The target is a DUF192 domain-containing protein from Robiginitomaculaceae, and the sequence here may be one domain of it. The site is made mostly of loops that mix aromatic, aliphatic and charged side chains, with smaller contributions from helices and strands.

Target sequence: MKKIIVSFVLAALLGATASAQTSRNDVVDFGAPQPLTITSQSGEHTFMVEEAKTLDQQARGMMFREEMDENSGMIFEFSEPKVATIWMKNTAIPLDILFVRSNGKILKIEHMAQPYKLRSASSEAVVAAVLELKGGRSLELGIQPGDTIKHTFFGNSAP

Starting design, a 64-residue minibinder: MLSAVGVMTPEEMALLKKMEDYFGSAEGKDLSLNAFSEEELERMPDHIKEPEGRKWFKEELKEQ

Backbone model:
Amino acid sequence: MKKIIVSFVLAALLGATASAQTSRNDVVDFGAPQPLTITSQSGEHTFMVEEAKTLDQQARGMMFREEMDENSGMIFEFSEPKVATIWMKNTAIPLDILFVRSNGKILKIEHMAQPYKLRSASSEAVVAAVLELKGGRSLELGIQPGDTIKHTFFGNSAP
Amino acid sequence: MLSAVGVMTPEEMALLKKMEDYFGSAEGKDLSLNAFSEEELERMPDHIKEPEGRKWFKEELKEQ
């Protein structure tokens, strides 16, 4: 089933890229990746993350990406805390989706969100950010709900 | 109003709900998009614009 989805979506994505060329071809600059550290019982884990802050950055997100380095990520920084609902619209790579409270604590993790799957996760509670990592990376590193993310957005990373 | 992909806007959440209701209760229907406005179609995931993607979405709804 899911393998058929990948083949179909690749063909549909190629067809869709022809019809939606302007949005795929729009250049969205996320700036230089910034350091982000997750402290867990398994140790400290450092990532270099792109920052999705503006409407256009957040609208693009990880769409159309064909690969993702194991130590990269994207943090979606909300202007106001909210209940966040995530879908894998036009997203070709599997992702771990981490819902993060304003103090940097991980509330919930959706592991291995599947490409193009529309029934994805809700934070169910108010969160300040979403962090997207390569699918499977959280389990590989032993990152769990309750672990703390350090990044300038949370005001908890020392200069 | 464009919104974050991956992070859904209220309009996208409403669209997903409408898609779930329409395609989930209408198995075997013509899989038409006629019930969706132009604005809703603009927000729609690319694969849903094709009949095979709509069939797959109906199957996804059954995986609960």

The binder's N-terminal loop runs along the target's Thr85, Ile86 and Trp87, while its helices and a later loop meet the target's Lys89, Asn90 and the stretch from Tyr116 to Arg119. Nothing here was tested at the bench: the structures and all effects on binding are computed.

Each design makes swaps in the current lead, the best design so far, and these carry forward only if it takes over the lead. Swapped residues always belong to the binder, and the residues they touch to the target.

## Design 1: L2S, V5G, G6N

In the starting design's N-terminal loop, Leu2 grazes Leu55 and Ala59, Val5 rests on Met63, and Gly6 shares a backbone hydrogen bond with Trp87. The new design is a better predicted binder and becomes the current lead.

Ser2 has no lasting contact, but Gly5 hydrogen-bonds through its backbone to Ala59 and Trp87. Asn6 keeps the backbone pairing, adds hydrogen bonds to Trp87's backbone and Thr91, and lies against Glu132. This richer polar network probably outweighs the lost contact between binder Gln64 and target Arg119, though no swap can be credited alone.

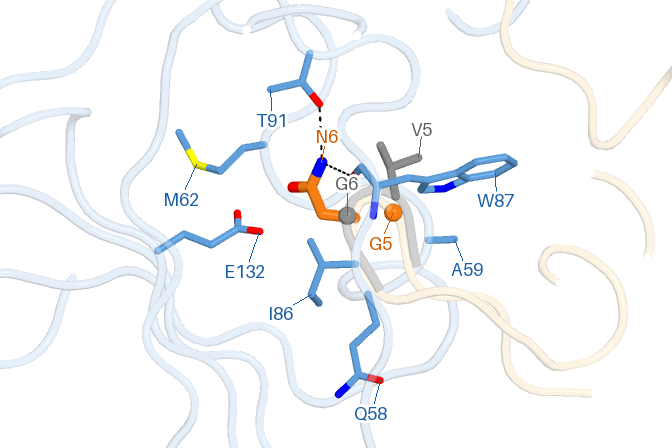
V5G and G6N near the target's Ala59, Trp87, Thr91 and Glu132, with old side chains gray, new ones orange and target residues blue. Here and below, any dashes link polar atoms that lie close in one sampled model; the description keeps to bonds found in a majority of the models.

## Design 2: S2R, E52K, E60D

Ser2 is free of the target. In helix 3, Glu52 brushes Leu13, while Glu60 lies against Lys117 and hydrogen-bonds to the backbone of Leu118 and Arg119. Together the swaps give a poorer predicted binder.

Arg2 gains a salt bridge to Asp56, and Asp60 one to Lys117, while Lys52 has no stable partner. The shorter Asp60 loses the backbone hydrogen bonds, which may cost more than the new charge pairs return.

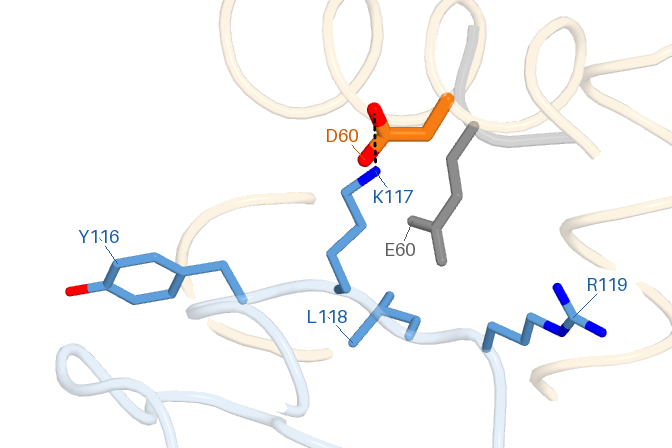
E60D beside the target's Lys117, Leu118 and Arg119.

## Design 3: N6W

Asn6 sits in the N-terminal loop, touching Trp87, Thr91 and Glu132. With tryptophan there, the design is a poorer predicted binder and has no reliable placement. A bulky, rigid indole probably cannot reproduce asparagine's hydrogen bonds in this space.

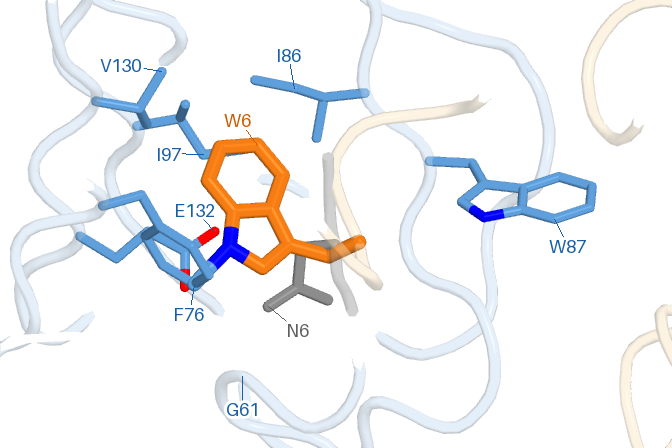
N6W near the target's Phe76, Trp87 and Glu132.

## Design 4: N6F, P45F, I48L

Besides replacing Asn6, this design alters the loop after helix 2, where Pro45 nestles against Trp87, Lys89 and Leu118, and Ile48 touches Leu118. It is a far poorer predicted binder, and its position on the target is uncertain. Phenylalanine has no side-chain hydrogen bonds to offer, and removing proline may loosen the loop.

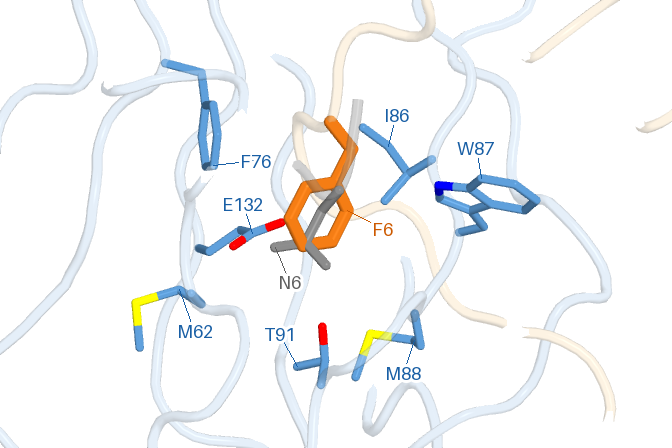
N6F overlaid on the earlier design's pose, near the target's Trp87, Thr91 and Glu132.

## Design 5: A4M, E12Q, E63R

Ala4 skims Ala59. Glu12, in helix 1, rests on Trp87 and pairs with Lys89, and Glu63, in helix 3, pairs with Lys2 and Lys117. The result is a much poorer predicted binder with no dependable pose. Removing acids that face lysines, and making one of them positive, plausibly spoils the charge match.

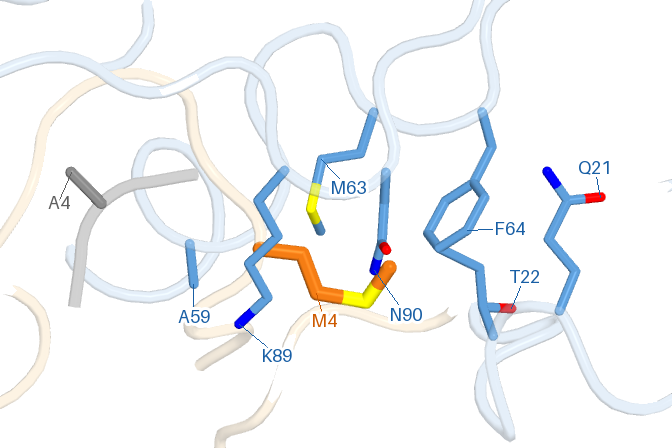
A4M overlaid on the earlier design's pose, near the target's Ala59, Met63 and Lys89.

## Design 6: N6D, P45I, E63Q

These swaps replace Asn6 beside Glu132, Pro45 against Trp87 and Leu118, and the lysine-pairing Glu63. A far poorer predicted binder emerges, without a trustworthy pose. Aspartate resembles asparagine in shape but may repel Glu132, and the other swaps could contribute too.

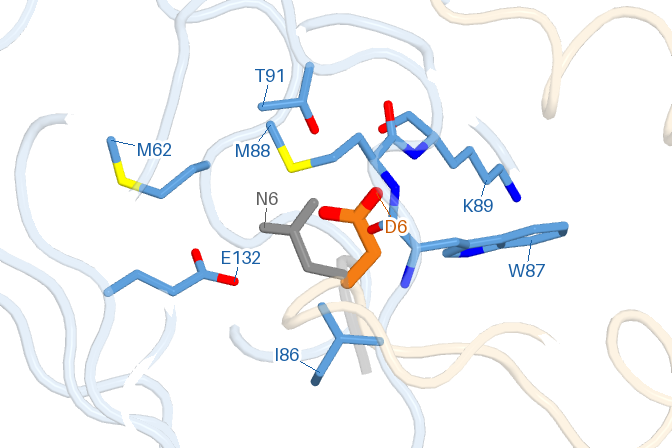
N6D overlaid on the earlier design's pose, near the target's Trp87, Thr91 and Glu132.

## Design 7: M1D, G5I, M8L

In the N-terminal loop, Met1 grazes Leu55 and Gly5 bonds to Ala59 and Trp87. Met8 pairs with Thr85's backbone and lies across Thr85, Ile86 and Trp87. This is a much poorer predicted binder that cannot be placed reliably. Branched side chains may suit this stretch less well than flexible glycine and methionine.

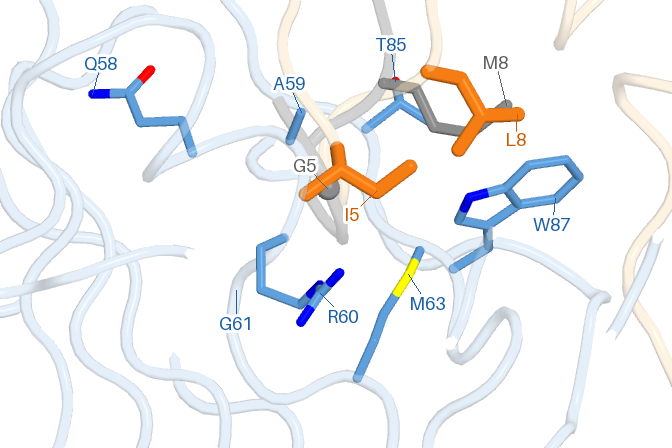
G5I and M8L near the target's Ala59, Thr85 and Trp87.

## Design 8: P45N, E50P, E63D

Pro45 contacts Trp87, Lys89 and Leu118, the loop residue Glu50 brushes Thr17, and Glu63 reaches Lys2 and Lys117. The combination makes a far poorer predicted binder, with its pose unresolved. Removing one proline and adding another could reshape the loop, and Asp63 may fall short of the lysines.

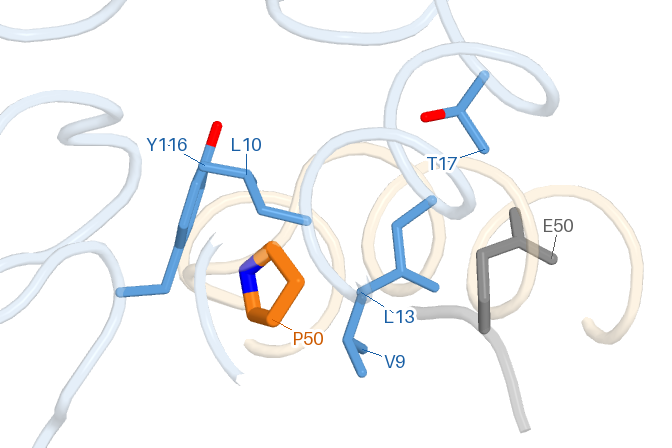
E50P overlaid on the earlier design's pose, near the target's Leu13, Thr17 and Tyr116.

## Design 9: M1W, S2V, G5L

Met1 and Ser2 have little or no contact, whereas Gly5's backbone engages Ala59 and Trp87. The design is a poorer predicted binder and lacks a clear pose. Leu5 may hinder the backbone approach that glycine allows, although its effect is not isolated.

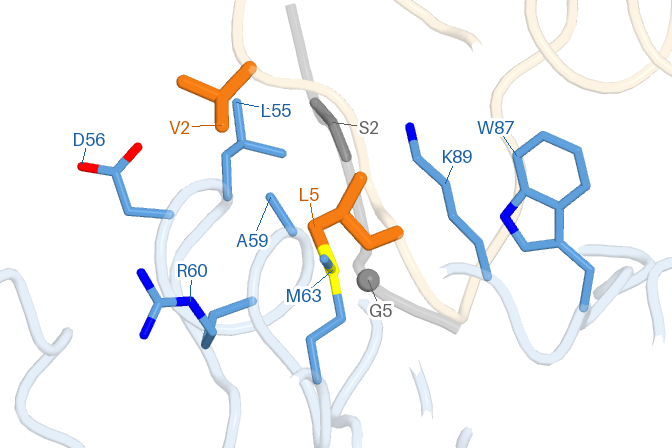
G5L and S2V near the target's Leu55, Ala59 and Trp87.

## Design 10: R43L

Arg43, in helix 2, hydrogen-bonds to Lys89 through its backbone. The leucine variant is about as good a predicted binder, and the current lead stays. Leu43 keeps the same bond, which likely explains why the side chain matters so little.

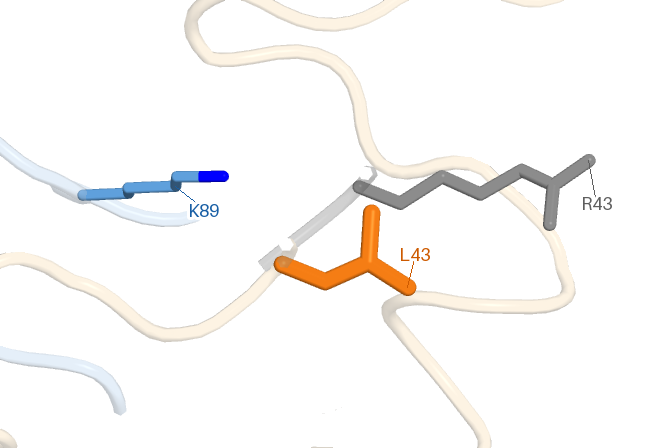
R43L beside the target's Lys89.

## Design 11: N6R

Asn6 hydrogen-bonds to Trp87 and Thr91 and lies against Glu132. Arginine here yields a better predicted binder, which takes over as the current lead.

Arg6 retains the bonds to Trp87, rests on Met63 and Phe76, and forms a salt bridge with Glu132. Its backbone also takes over the Ala59 bond from binder Gly5. The Thr91 bond disappears, as does binder Glu60's bond to Arg119. Arginine probably fits because its flexible stem can lie on nonpolar neighbors while its positive tip reaches the acid.

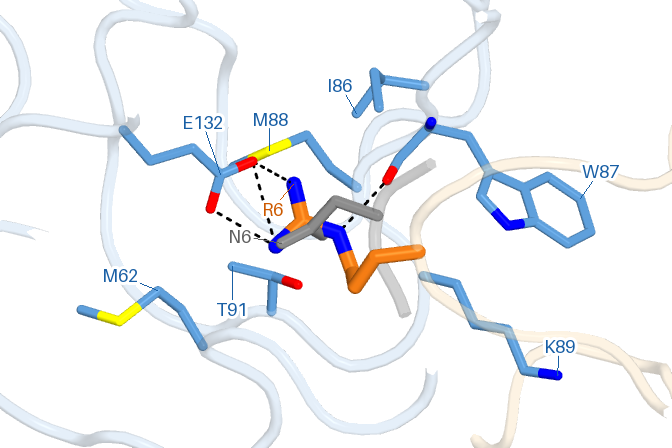
N6R near the target's Trp87, Thr91 and Glu132.

## Design 12: E12Q, L16I, P45D

Glu12, Leu16 and Pro45 all touch Trp87. Glu12 also pairs with Lys89, Leu16 meets Leu118, and Pro45 contacts both. Changing them gives a far poorer predicted binder with no credible pose. Asp45 would put a charge against a largely nonpolar patch, and Ile16 may disturb helix 1's fit.

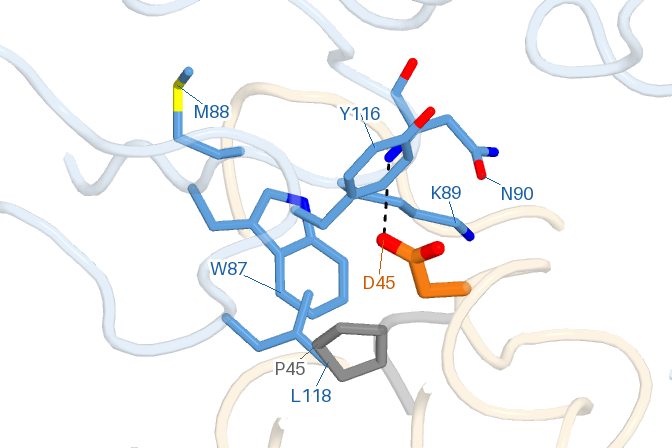
P45D near the target's Trp87, Lys89 and Leu118.

## Design 13: R6G, V7P, H47F

Arg6 pairs with Glu132, and Val7 sits against Phe76, Phe78 and Ile86. In the later loop, His47 touches Tyr116 and Leu118. The variant is a much poorer predicted binder whose placement is unclear. Glycine gives up the salt bridge, and proline may distort the backbone running along the target.

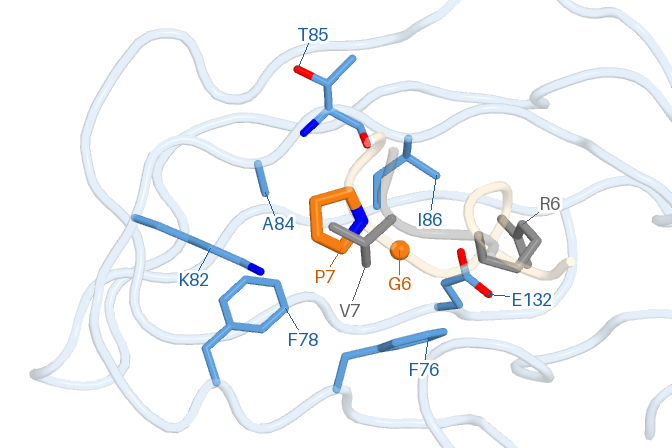
R6G and V7P overlaid on the earlier design's pose, near the target's Phe76, Ile86 and Glu132.

## Design 14: A4S, V7I, E12D

Ala4 skims Ala59 and Lys89, Val7 meets Phe76, Phe78 and Ile86, and Glu12 touches Trp87 and pairs with Lys89. This design is a better predicted binder and becomes the current lead.

Ser4 now hydrogen-bonds to Lys89. Ile7 keeps valine's partners and may fill their hydrophobic patch more fully. Asp12 stays on Trp87 but loses the salt bridge, so that pair appears dispensable here. Which swap drives the gain is unknown.

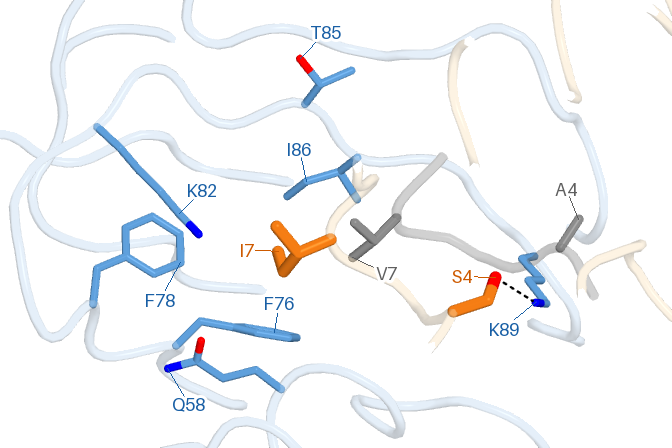
V7I and A4S near the target's Phe76, Phe78, Ile86 and Lys89.

## Design 15: M44D, I48F, E63Y

Met44 grazes Lys89 from the loop, Ile48 rests on Leu118, and Glu63 pairs with Lys117. The swaps produce a far poorer predicted binder that settles into no convincing pose. Tyrosine cannot keep the salt bridge, and phenylalanine may be too large beside Leu118.

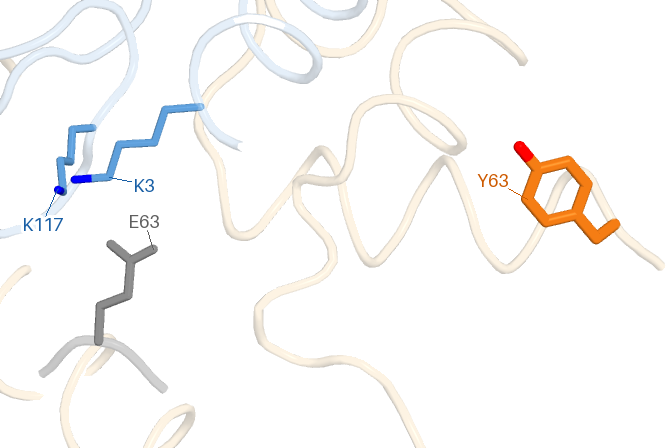
E63Y overlaid on the earlier design's pose, near the target's Lys3 and Lys117.

## Design 16: R6L, E50M, F57L

Arg6 engages Ala59, Met63, Trp87 and Glu132, Glu50 brushes Thr17, and Phe57 in helix 3 touches Leu118. The outcome is a much poorer predicted binder.

Leu6 keeps the Trp87 backbone pairing and meets Phe76 and Ile86, but cannot pair with Glu132. Met50 only skims Leu13 and Ala16, Leu57 slips off the target, and binder Glu63 loses Lys117. Losses at both ends of the interface probably add up.

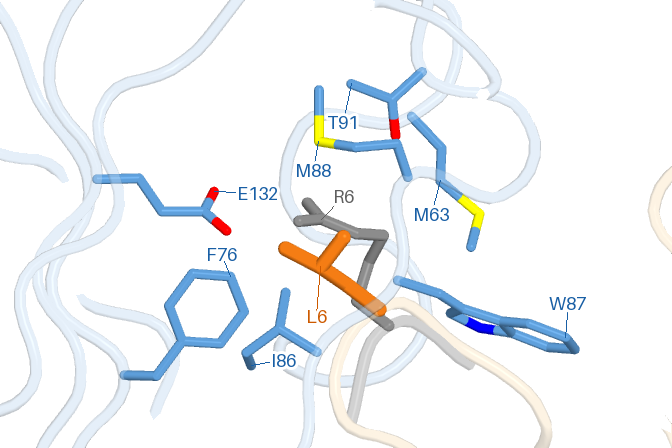
R6L near the target's Phe76, Ile86, Trp87 and Glu132.

## Design 17: S4D, R6G, E63D

Ser4 bonds to Lys89, Arg6 to Trp87 and Glu132, and Glu63 to Lys117. Replacing them leaves a far poorer predicted binder.

The pose shifts, and Asp4 makes only glancing contacts. Gly6 retains just its Trp87 backbone pairing, Asp63 has no lasting partner, and binder Gly5 loses its bond to Trp87. Shortening the salt-bridging side chains likely removes useful anchors.

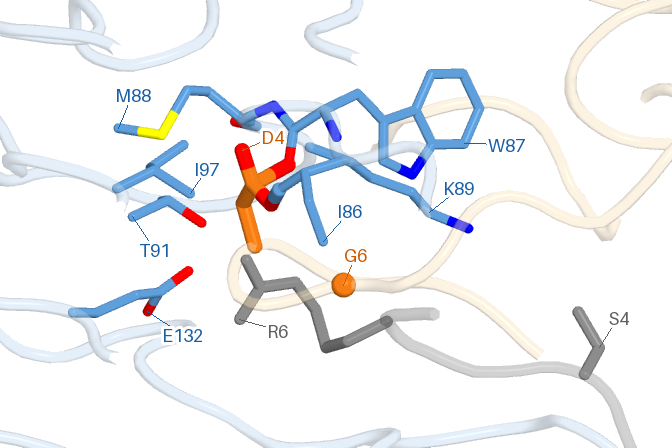
R6G and S4D near the target's Trp87, Lys89 and Glu132.

## Design 18: S3K, R6L, I48W

Ser3 grazes Ala59, Arg6 pairs with Glu132, and Ile48 lies on Leu118. This design is a poorer predicted binder.

In a shifted pose, Lys3 gains a salt bridge to Asp56 and binder Glu60 regains Arg119's backbone. However, Leu6 trades Glu132 for Phe76 and Ile86, Trp48 hardly reaches Leu118, and binder His47 leaves Tyr116. The peripheral gains seem not to cover these losses.

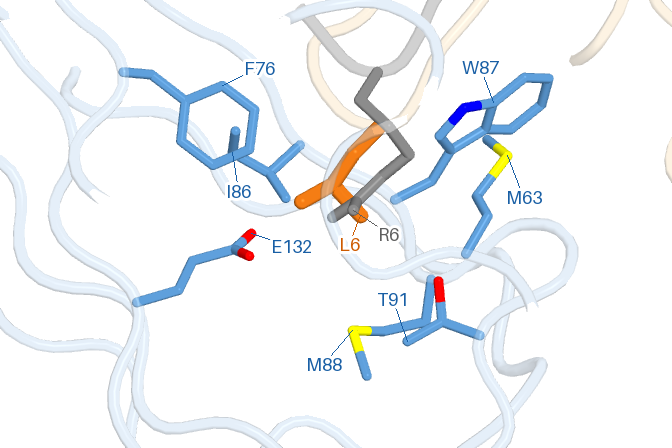
R6L near the target's Met63, Phe76, Trp87 and Glu132.

## What the predictions favor

Design 14 is the best overall, a far better predicted binder than the start, with a confidently modelled interface. It carries L2S, A4S, V5G, G6R, V7I and E12D.

Final design: MSSSGRIMTPEDMALLKKMEDYFGSAEGKDLSLNAFSEEELERMPDHIKEPEGRKWFKEELKEQ

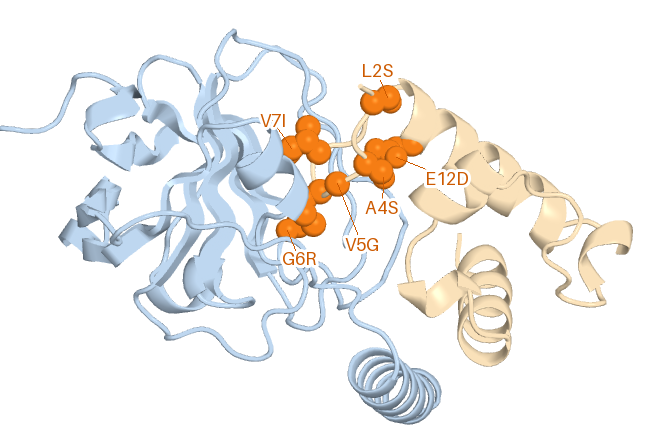
The whole final complex, with the target pale blue, the binder pale orange and side chains that differ from the start as orange spheres.

The predictions favor an N-terminal loop whose backbone pairs with the target's Thr85 and Trp87. The clearest side-chain preference is at binder position 6, where single swaps put arginine above asparagine and asparagine above tryptophan: a flexible positive residue suits the target's Glu132. Around it, the best design has a small hydrogen-bonding residue at 4, glycine at 5, a branched hydrophobe at 7 and methionine at 8.

The binder's Leu16, Pro45, His47, Ile48 and Phe57 cover the target's Trp87 and Leu118, and its Trp56, Glu60 and Glu63 meet the target's Lys117. Largely nonpolar packing suits the first patch, and long acids suit the lysine. Binder position 43 works through its backbone and tolerates leucine.

Avoid aromatic, acidic or purely aliphatic residues at binder position 6, bulk at 5 or 48, and replacing Pro45 or Glu63. Apart from tryptophan at 6, these cautions come from combined swaps, so they are less certain.